Side-chain swaps in a minibinder for the aspartate carbamoyltransferase regulatory chain

The target is an archaeal aspartate carbamoyltransferase regulatory chain.

Target sequence: MEEDKLKVRKIESGTVIDHIPAGRALTVLKILGISEGTDATVSLLMNVPSKKYGKKDIVKVESRRLDEKEVDQIALTAPEATINEIRNFEVEKKRDVELPDKVEGIVSCSTPSCITNSGEPVSPTFDVVERSPLKLRCRYCERITRGKEVLEQLRG

Starting binder sequence: SYRSYYRERLRRFLRLIEELLERRSSGANDNDRHIVLHLDFNNGGKAQAEIVTEDGDELFRVDVPFP

Here is the predicted structure of the unmutated complex.
């Protein structure tokens, strides 16, 4: 049912992002592909069985590790995902994504008059006030941004 | 630059895939399937989409030219 029973090619080295809620793999790919440009092979497994979700998505990126900003963006869209770093066809390191208490420079404030939207050199910064369901509070104008809006922004 | 052009092509392709997934996921039978996308971005890029059963048997495969 799970891990090794799917007929999916193992990667020699790179990163496997597992336990993505079904339907969100393409958002994860945009986070990775848009930001960094890549000459690597990417495999997406969508709508696969999962004990946690019923169905899940998986993203495999060959020859690449993720930086902290990419992990934070993934945590916003897939807060229970796991990052598996692969070397020699084996998991070398496995960790859960974790949303920090503060999110900076990733999500835009939806208040048009917020200073972070004025062209001033001020990064949009949010406190994570609730993780499930996701709620972010802007540190400048205190508007609440909810998970659905965050996902819409990350989709583009 | 090449990277900007590549990113725009990727966005258009992903939007098409999202539309196909939404259409296919709305049926009851689509819940018993999953899709494997194999994306090779080297030298012009190619995308291969497979629809498979829960047991991993391939039902459908199409090569999608990476625009």
């Amino acid at each position: 049912m799970e891990e090794d029973k799917l007929k999916v090619r193992k990667i020699e080295s790179g990163t496997v992002i597992d336990h993505i809620p079904a339907g969100r793999a393409l958002t994860v790919l945009k986070i990775l592909g848009i930001s960094e440009g890549t000459d690597a092979t990417v495999s997406l497994l969508m709508n696969v069985p999962s004990k946690k979700y019923g169905k899940k998505d998986i993203v495999k990126v060959e020859s690449r590790r993720l930086d902290e900003k990419e992990v934070d963006q993934i945590a916003l869209t897939a807060p229970e995902a796991t990052i598996n770093e692969i070397r020699n066809f084996e998991v070398e390191k496995k960790r859960d994504v974790e949303l920090p208490d503060k999110v900076e420079g990733i999500v835009s404030c939806s208040t048009p008059s917020c200073i972070t939207n004025s062209g001033e050199p001020v990064s949009p910064t949010f406190d994570v006030v609730e993780r499930s369901p996701l709620k972010l509070r802007c540190r400048y104008c205190e508007r609440i941004t909810r998970g659905k809006e965050v996902l819409e922004q990350l989709r583009g | 630059s090449y990277r900007s052009y590549y990113r725009e092509r990727l966005r258009r392709f992903l939007r098409l895939i999202e539309e196909l997934l939404e259409r296919r996921s709305s049926g009851a039978n689509d819940n018993d399937r999953h899709i494997v996308l194999h994306l090779d971005f080297n030298n012009g890029g190619k995308a291969q989409a497979e629809i498979v059963t829960e047991d991993g048997d391939e039902l459908f495969r199409v090569d999608v030219p990476f625009p």

All structures and binding effects described here are computed predictions, not measurements.

The first variant applies H38→N to the starting binder, which serves as the reference until a variant improves on it. H38 lies in the first strand and has no assignable contacts, because the reference has no reliable placement on the target. Predicted binding is essentially unchanged. With the smaller amide side chain, the placement is still uncertain.

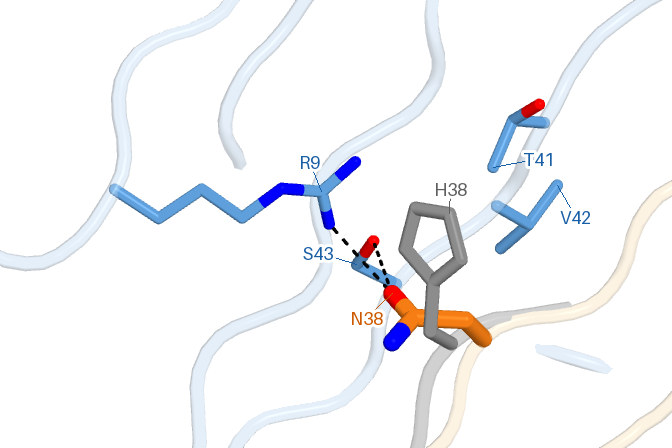
Binder swap H38→N, with the old side chain in gray, the new in orange, and target R9, T41, V42 and S43 in blue. Each close-up shows one of several predicted models, with close polar atoms joined by dashes; a bond that most other predictions lack is treated as absent in the text.

R3→L + I17→L + H34→L puts leucine at two positions in the binder's helix and one in its first strand, none with known partners. Predicted binding stays about the same. The added nonpolar surface yields no definite interface.

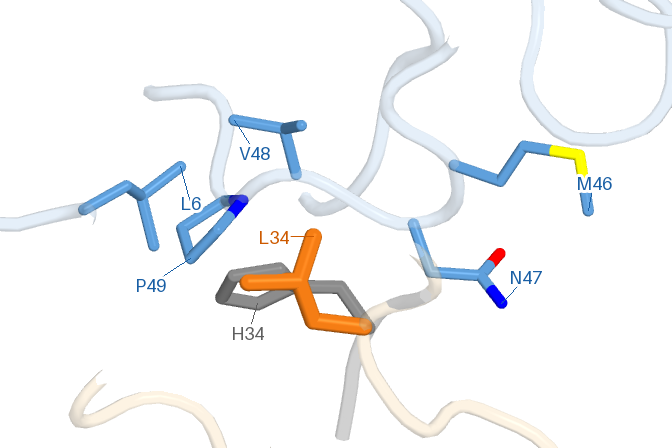
H34→L near target L6, M46, N47 and V48.

F41→Y adds a hydroxyl to a binder ring in the loop after the first strand. This leaves predicted binding practically unchanged, and neither ring can be assigned a partner.

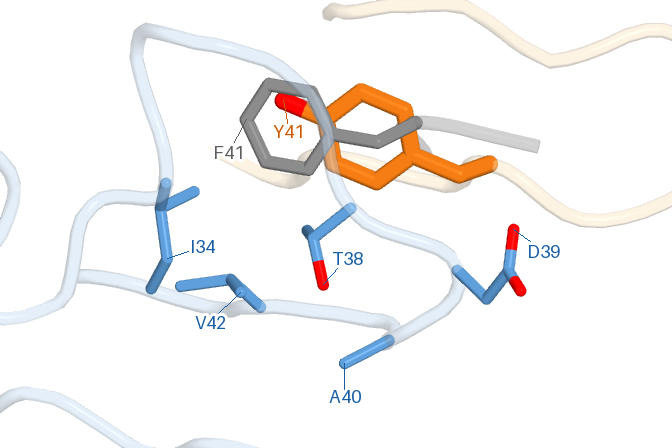
F41→Y near target I34, D39, A40 and V42.

R7→K + R11→N + E54→R removes a positive charge from the binder's helix and reverses a loop charge. Predicted binding is much as before, and the binder's position remains unresolved.

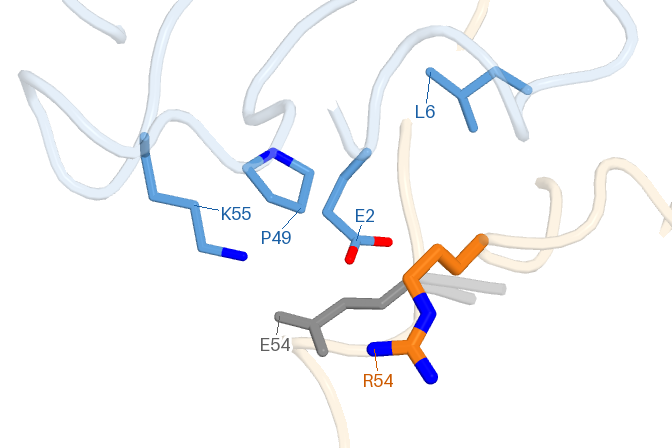
E54→R with target E2, L6, P49 and K55.

L37→A trims a first-strand side chain of the binder to a methyl group. Predicted binding is about unchanged. With no defined interface to lose, this says little about the leucine's value.

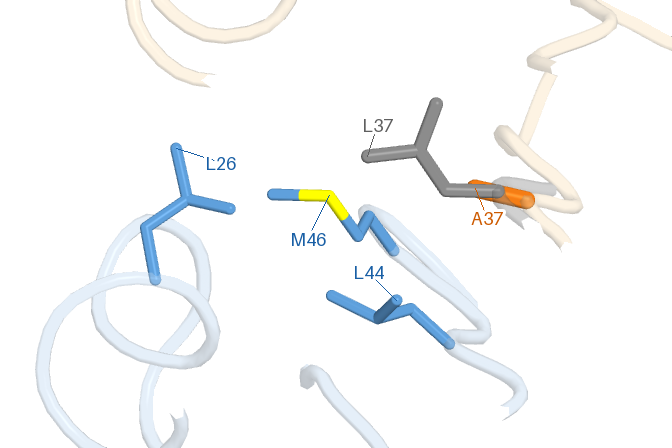
L37→A with target L26, L44 and M46.

R3→H + I35→V + D40→E replaces a helix arginine and, in the binder's first strand, shortens a branched side chain and lengthens an acid. No appreciable change in predicted binding follows, and no clear docking arrangement emerges.

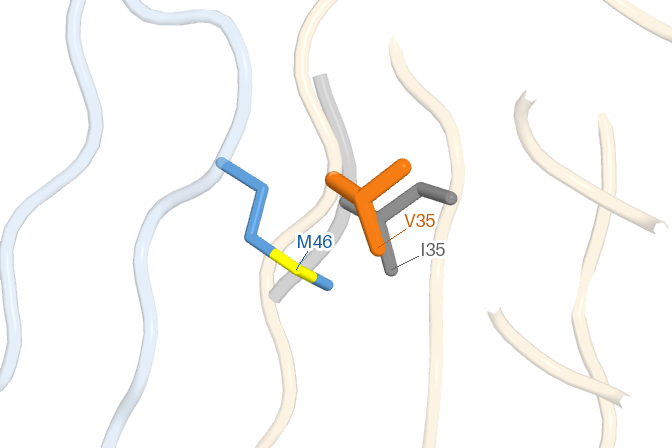
I35→V beside target M46.

R3→L + H38→E + N42→Y alters the binder's helix, first strand and following loop. Predicted binding is reduced, so the starting design remains the reference. Neither design has dependable contacts that could explain the drop.

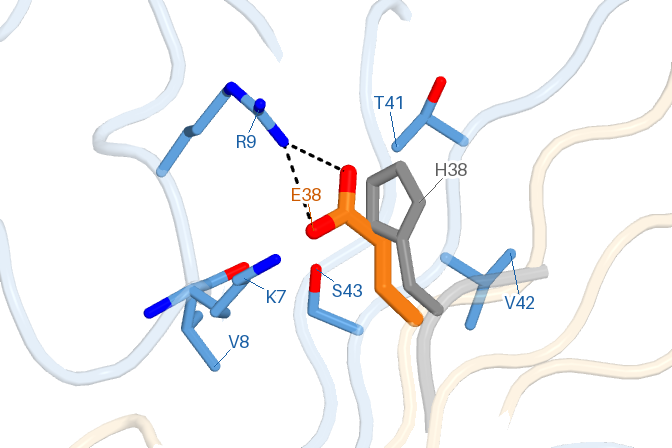
H38→E near target K7, R9, T41 and S43.

L39→I moves a side-chain branch closer to the backbone of the binder's first strand. Predicted binding holds roughly level. Such branching generally suits strands, but alone it does not settle the binder on the target.

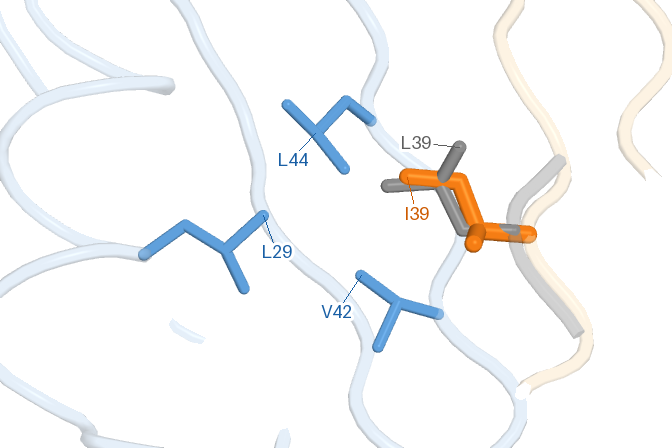
L39→I with target L29, V42 and L44.

L39→I + F41→Y + N43→P joins two earlier swaps to a loop proline, again at positions without established contacts. Predicted binding is improved, and this variant becomes the reference. The binder now has a defined place, with its first strand paired to a target strand. Binder I39 packs against target V42 and shares a backbone hydrogen bond with it. Binder Y41 rests on target I34 and pairs its backbone with target A40, while the proline only grazes target D39. Since the other two swaps do little singly, the gain probably requires the proline, which may stiffen the loop, or the swaps acting in combination.

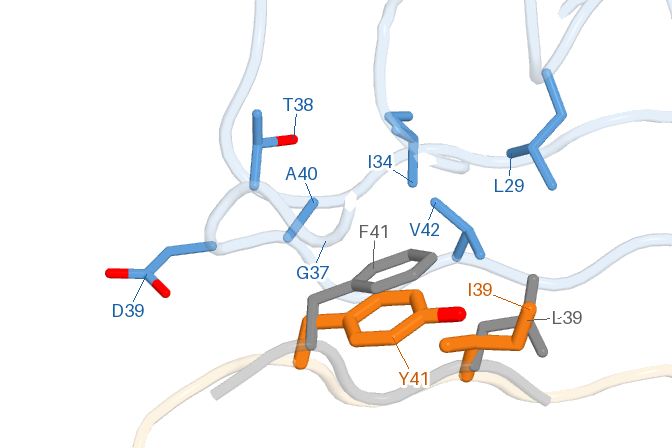
F41→Y and L39→I with target L29, I34, A40 and V42.

L21→I + D40→Y replaces a binder helix leucine that lies against target M46 and a strand aspartate that hydrogen-bonds to target T41. Predicted binding is greatly reduced, and the binder can no longer be placed reliably. A bulky ring may be a poor substitute for a short hydrogen-bond acceptor, although isoleucine could also disturb the helix.

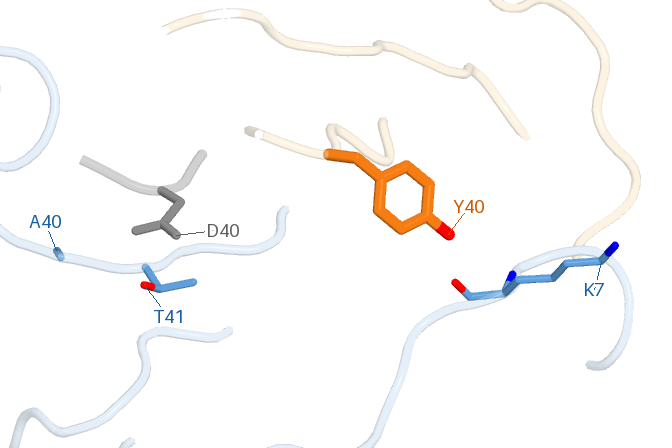
D40→Y, with the variant overlaid on the earlier design's pose, near target K7, A40 and T41.

R33→Y changes the binder loop residue just before the first strand, whose backbone hydrogen-bonds to target N47. The swap improves predicted binding and is carried forward. Tyrosine keeps that bond. Elsewhere, binder L21 and V36 gain contact with target L26 and L6, respectively, while binder Y41 leaves target I34. Because the new ring finds no target partner, the benefit is probably indirect, perhaps through the shape of the loop.

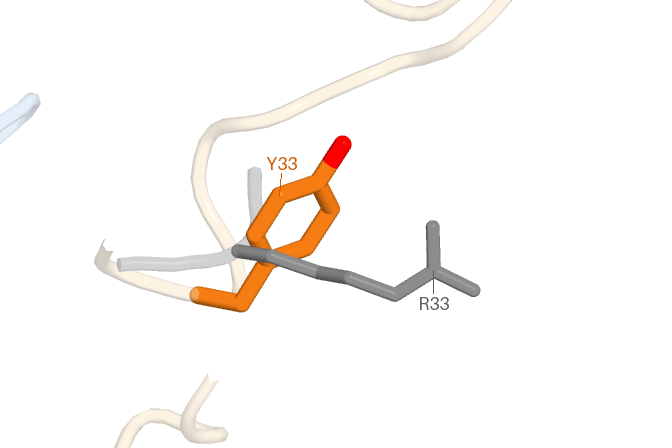
R33→Y, with no target residue near enough to be drawn.

In E18→S + I35→W + I39→L, the outgoing helix glutamate touches target L26, and the two strand isoleucines pair their backbones with target M46 and V42. The result is a large reduction in predicted binding, with no trustworthy placement. Losing two strand-favoring residues, one of them to bulky tryptophan, plausibly undermines the pairing, but the serine may contribute too.

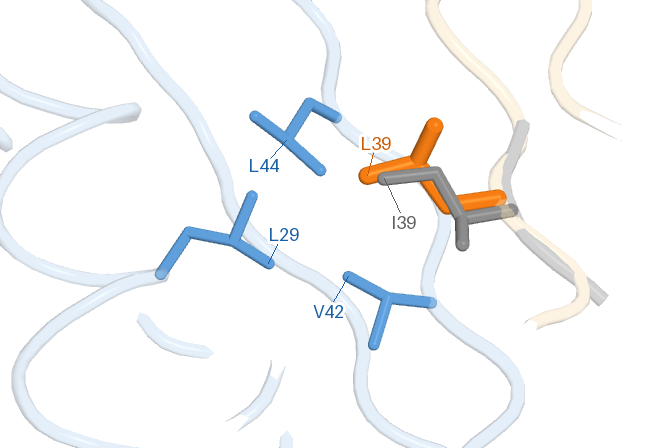
I39→L with target L29, V42 and L44.

R7→K + L10→Y + E54→R involves the binder's helix and a loop. In the reference, binder R7 leans on target E36, binder L10 brushes target I34 and S35, and binder E54 just reaches target K5. Predicted binding is improved, and all three swaps are kept. The binder shifts, bringing its Y10 onto target L26, while its K7 and R54 have no lasting partners. Binder Y41 gains contacts with target I34, E36 and G37, as binder E18 and L21 lose their packing. The larger ring at position 10 may cover the target helix better, though its effect is not isolated.

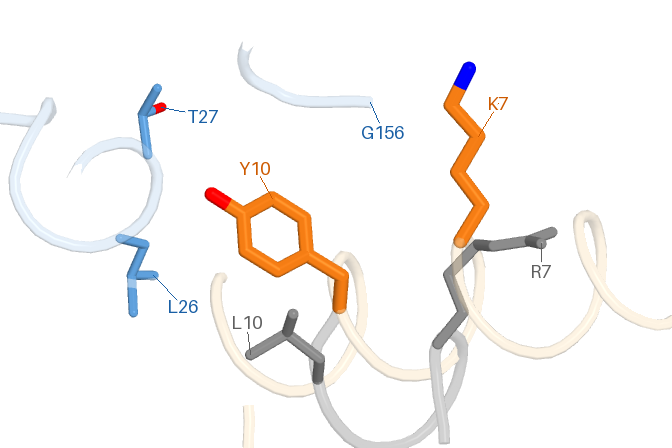
L10→Y and R7→K, with the old binder overlaid on the new pose, near target L26, T27 and G156.

H38→N + V62→I + V64→R replaces a binder histidine that skims target V42 and S43, along with two third-strand valines that lack steady target contact. With predicted binding improved, this variant takes over as the reference. Binder N38 hydrogen-bonds to target S43, while the other new residues stay off the interface. The binder moves again: its Y6 meets target E36 and G37, which its Y41 releases, and its Y10 trades target L26 for I34. The new hydrogen bond is a plausible cause. H38→N makes little difference in the starting design, so any benefit presumably depends on a strand that is already docked.

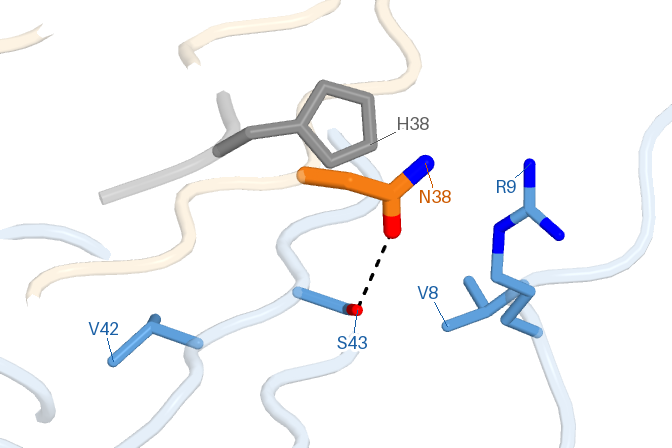
H38→N with target V8, R9, V42 and S43.

R9→K + I17→V + D30→F changes two helix positions and a loop. Binder R9 forms a salt bridge with target D39 and a hydrogen bond to the backbone of target T38. Binder I17 sits against target L26, and binder D30 lightly touches target N47. Predicted binding is sharply reduced. The lysine holds no steady contact, whereas the valine packs against target L26 and M46 and the phenylalanine remains marginal. Binder Y6 and N42 pick up target D39, and binder F13 loses target I34. Loss of the arginine is the likeliest cause, since lysine keeps the charge but lacks its broad array of hydrogen-bond donors.

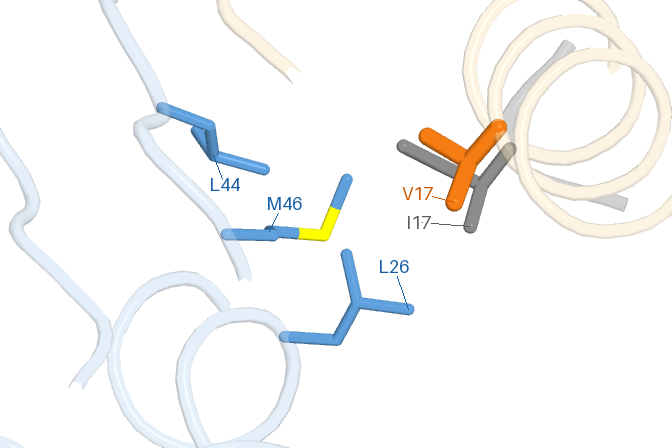
I17→V with target L26, L44 and M46.

I17→W + H34→G + Y41→I alters three packing residues: binder I17 on target L26, binder H34 on target L6, N47 and V48, and binder Y41 on target I34, D39 and V42. This variant greatly reduces predicted binding and has no dependable bound arrangement. Crowding by tryptophan, a strand loosened by glycine and loss of the loop's ring are all possible reasons.

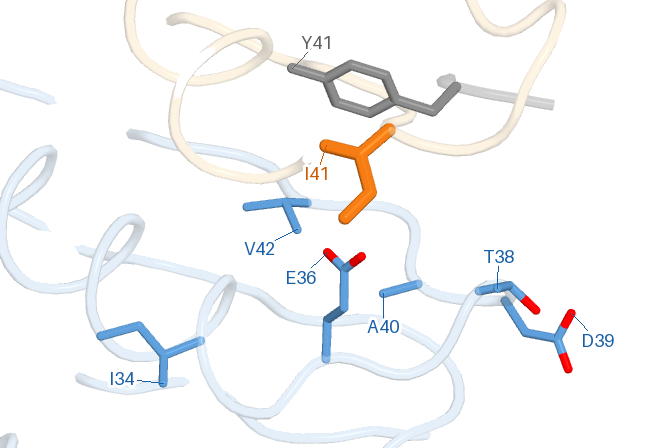
Y41→I with target I34, D39, A40 and V42.

Y6→E + Y10→F + R24→Y is confined to the binder's helix. Its Y6 lies against target E36 and G37, its Y10 against target I34 and S35, and its R24 grazes target N47. Predicted binding is reduced by a wide margin. None of the new residues keeps a steady contact. The binder shifts, gaining packing on target M46 while its F13 leaves target L26 and I34. Repulsion between the new glutamate and target E36 and D39 may be responsible, though the lost hydroxyl at binder position 10 could matter as well.

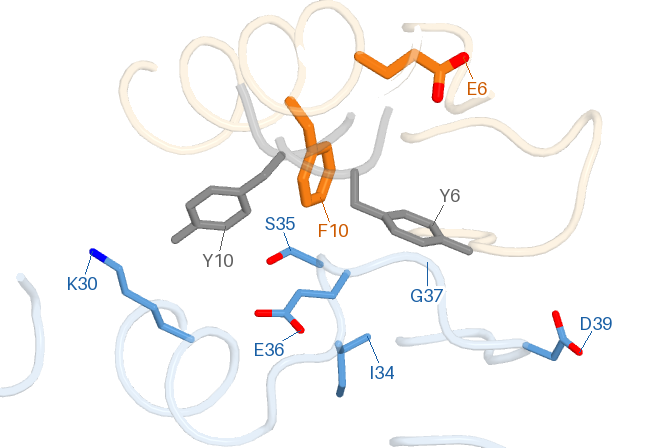
Y10→F and Y6→E with target I34, S35, E36, G37 and D39.

D30→P + Y41→F acts on two binder loops, where the aspartate scarcely reaches target N47 and the tyrosine contacts target I34, D39 and V42. Predicted binding is improved, and both swaps enter the reference. The proline stays peripheral, while the restored phenylalanine packs against target I34 and V42 and bonds backbone to backbone with target A40. Binder R9 and N38 gain hydrogen bonds to the backbones of target I34 and K7, respectively, and binder I39 gains packing on target V42, though binder F13 loses target I34. Proline may steady its loop, or the plain ring may better suit this nonpolar patch in the present arrangement.

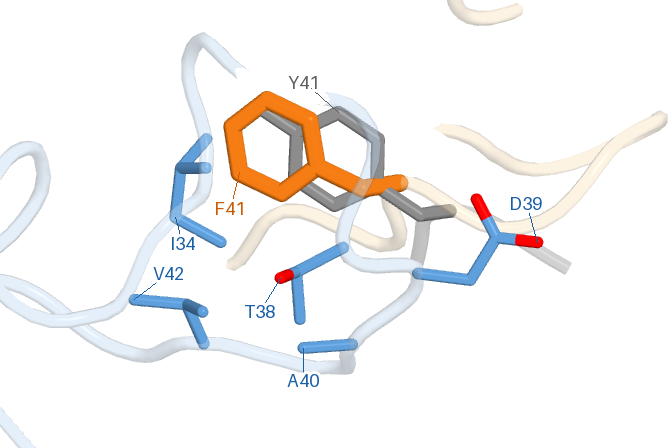
Y41→F with target I34, D39, A40 and V42.

H34→L + F41→Y + Q48→T replaces binder H34, which contacts target N47 and V48, binder F41 on target I34 and V42, and the binder's second-strand Q48 on target L6. Predicted binding is strongly reduced. The leucine touches target L6, N47 and V48, and the tyrosine adds contacts with target S35, E36 and G37, but the threonine has no steady partner. The binder shifts, and its R9 loses the bonds to target T38 and D39. Those losses may outweigh the added packing. Tyrosine at binder position 41 appears in several improved variants, so it is unlikely to be harmful in every setting.

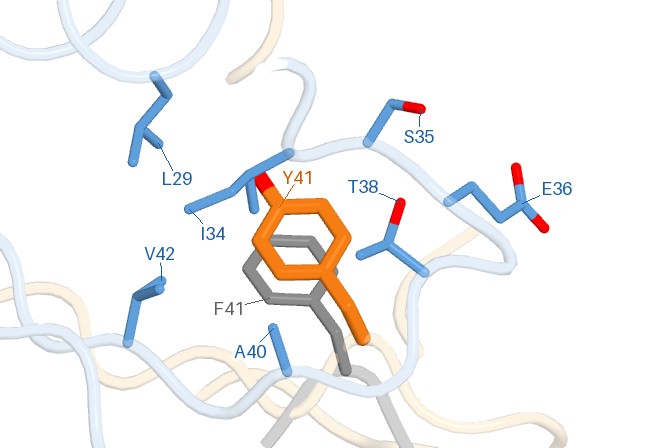
F41→Y with target I34, S35, E36, A40 and V42.

The best design overall is the reference established by D30→P + Y41→F. It differs from the start by R7→K + L10→Y + D30→P + R33→Y + H38→N + L39→I + N43→P + E54→R + V62→I + V64→R. Its predicted binding is greatly improved, and its interface is modelled with confidence.

Final binder sequence: SYRSYYKERYRRFLRLIEELLERRSSGANPNDYHIVLNIDFNPGGKAQAEIVTRDGDELFRIDRPFP

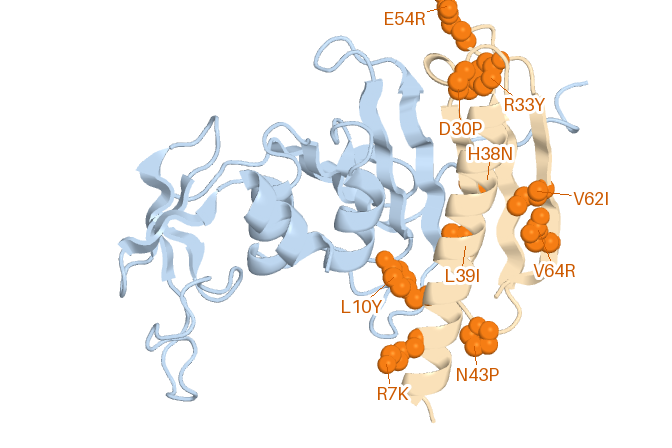
The final complex, with the target in pale blue, the binder in pale orange and side chains that differ from the start as orange spheres.

The predictions favor a binder that extends the target's sheet, with the backbones of binder I35, L37, I39 and F41 paired to target M46, L44, V42 and A40. The favored designs have isoleucine at binder positions 35 and 39 and an aromatic ring at 41, facing target I34 and V42. Between these, the short polar side chains of binder N38 and D40 hydrogen-bond to target S43 and T41. Binder H34 covers target N47 and V48, and binder V36 and Q48 meet target L6. In the flanking loops, tyrosine is preferred to arginine at 33, and prolines at 30 and 43 accompany gains.

On the binder's helix, the predictions favor arginine at 9 for target D39 and the nearby backbone, tyrosines at 6 and 10 for the target stretch from I34 to G37, and nonpolar residues at 13 and 17 for target L26. They argue against lysine at binder position 9, an acid at 6, glycine at 34, threonine at 48, and large rings at 17, 35 or 40. Each of these cautions rests on swaps made together, so none is established for a single residue.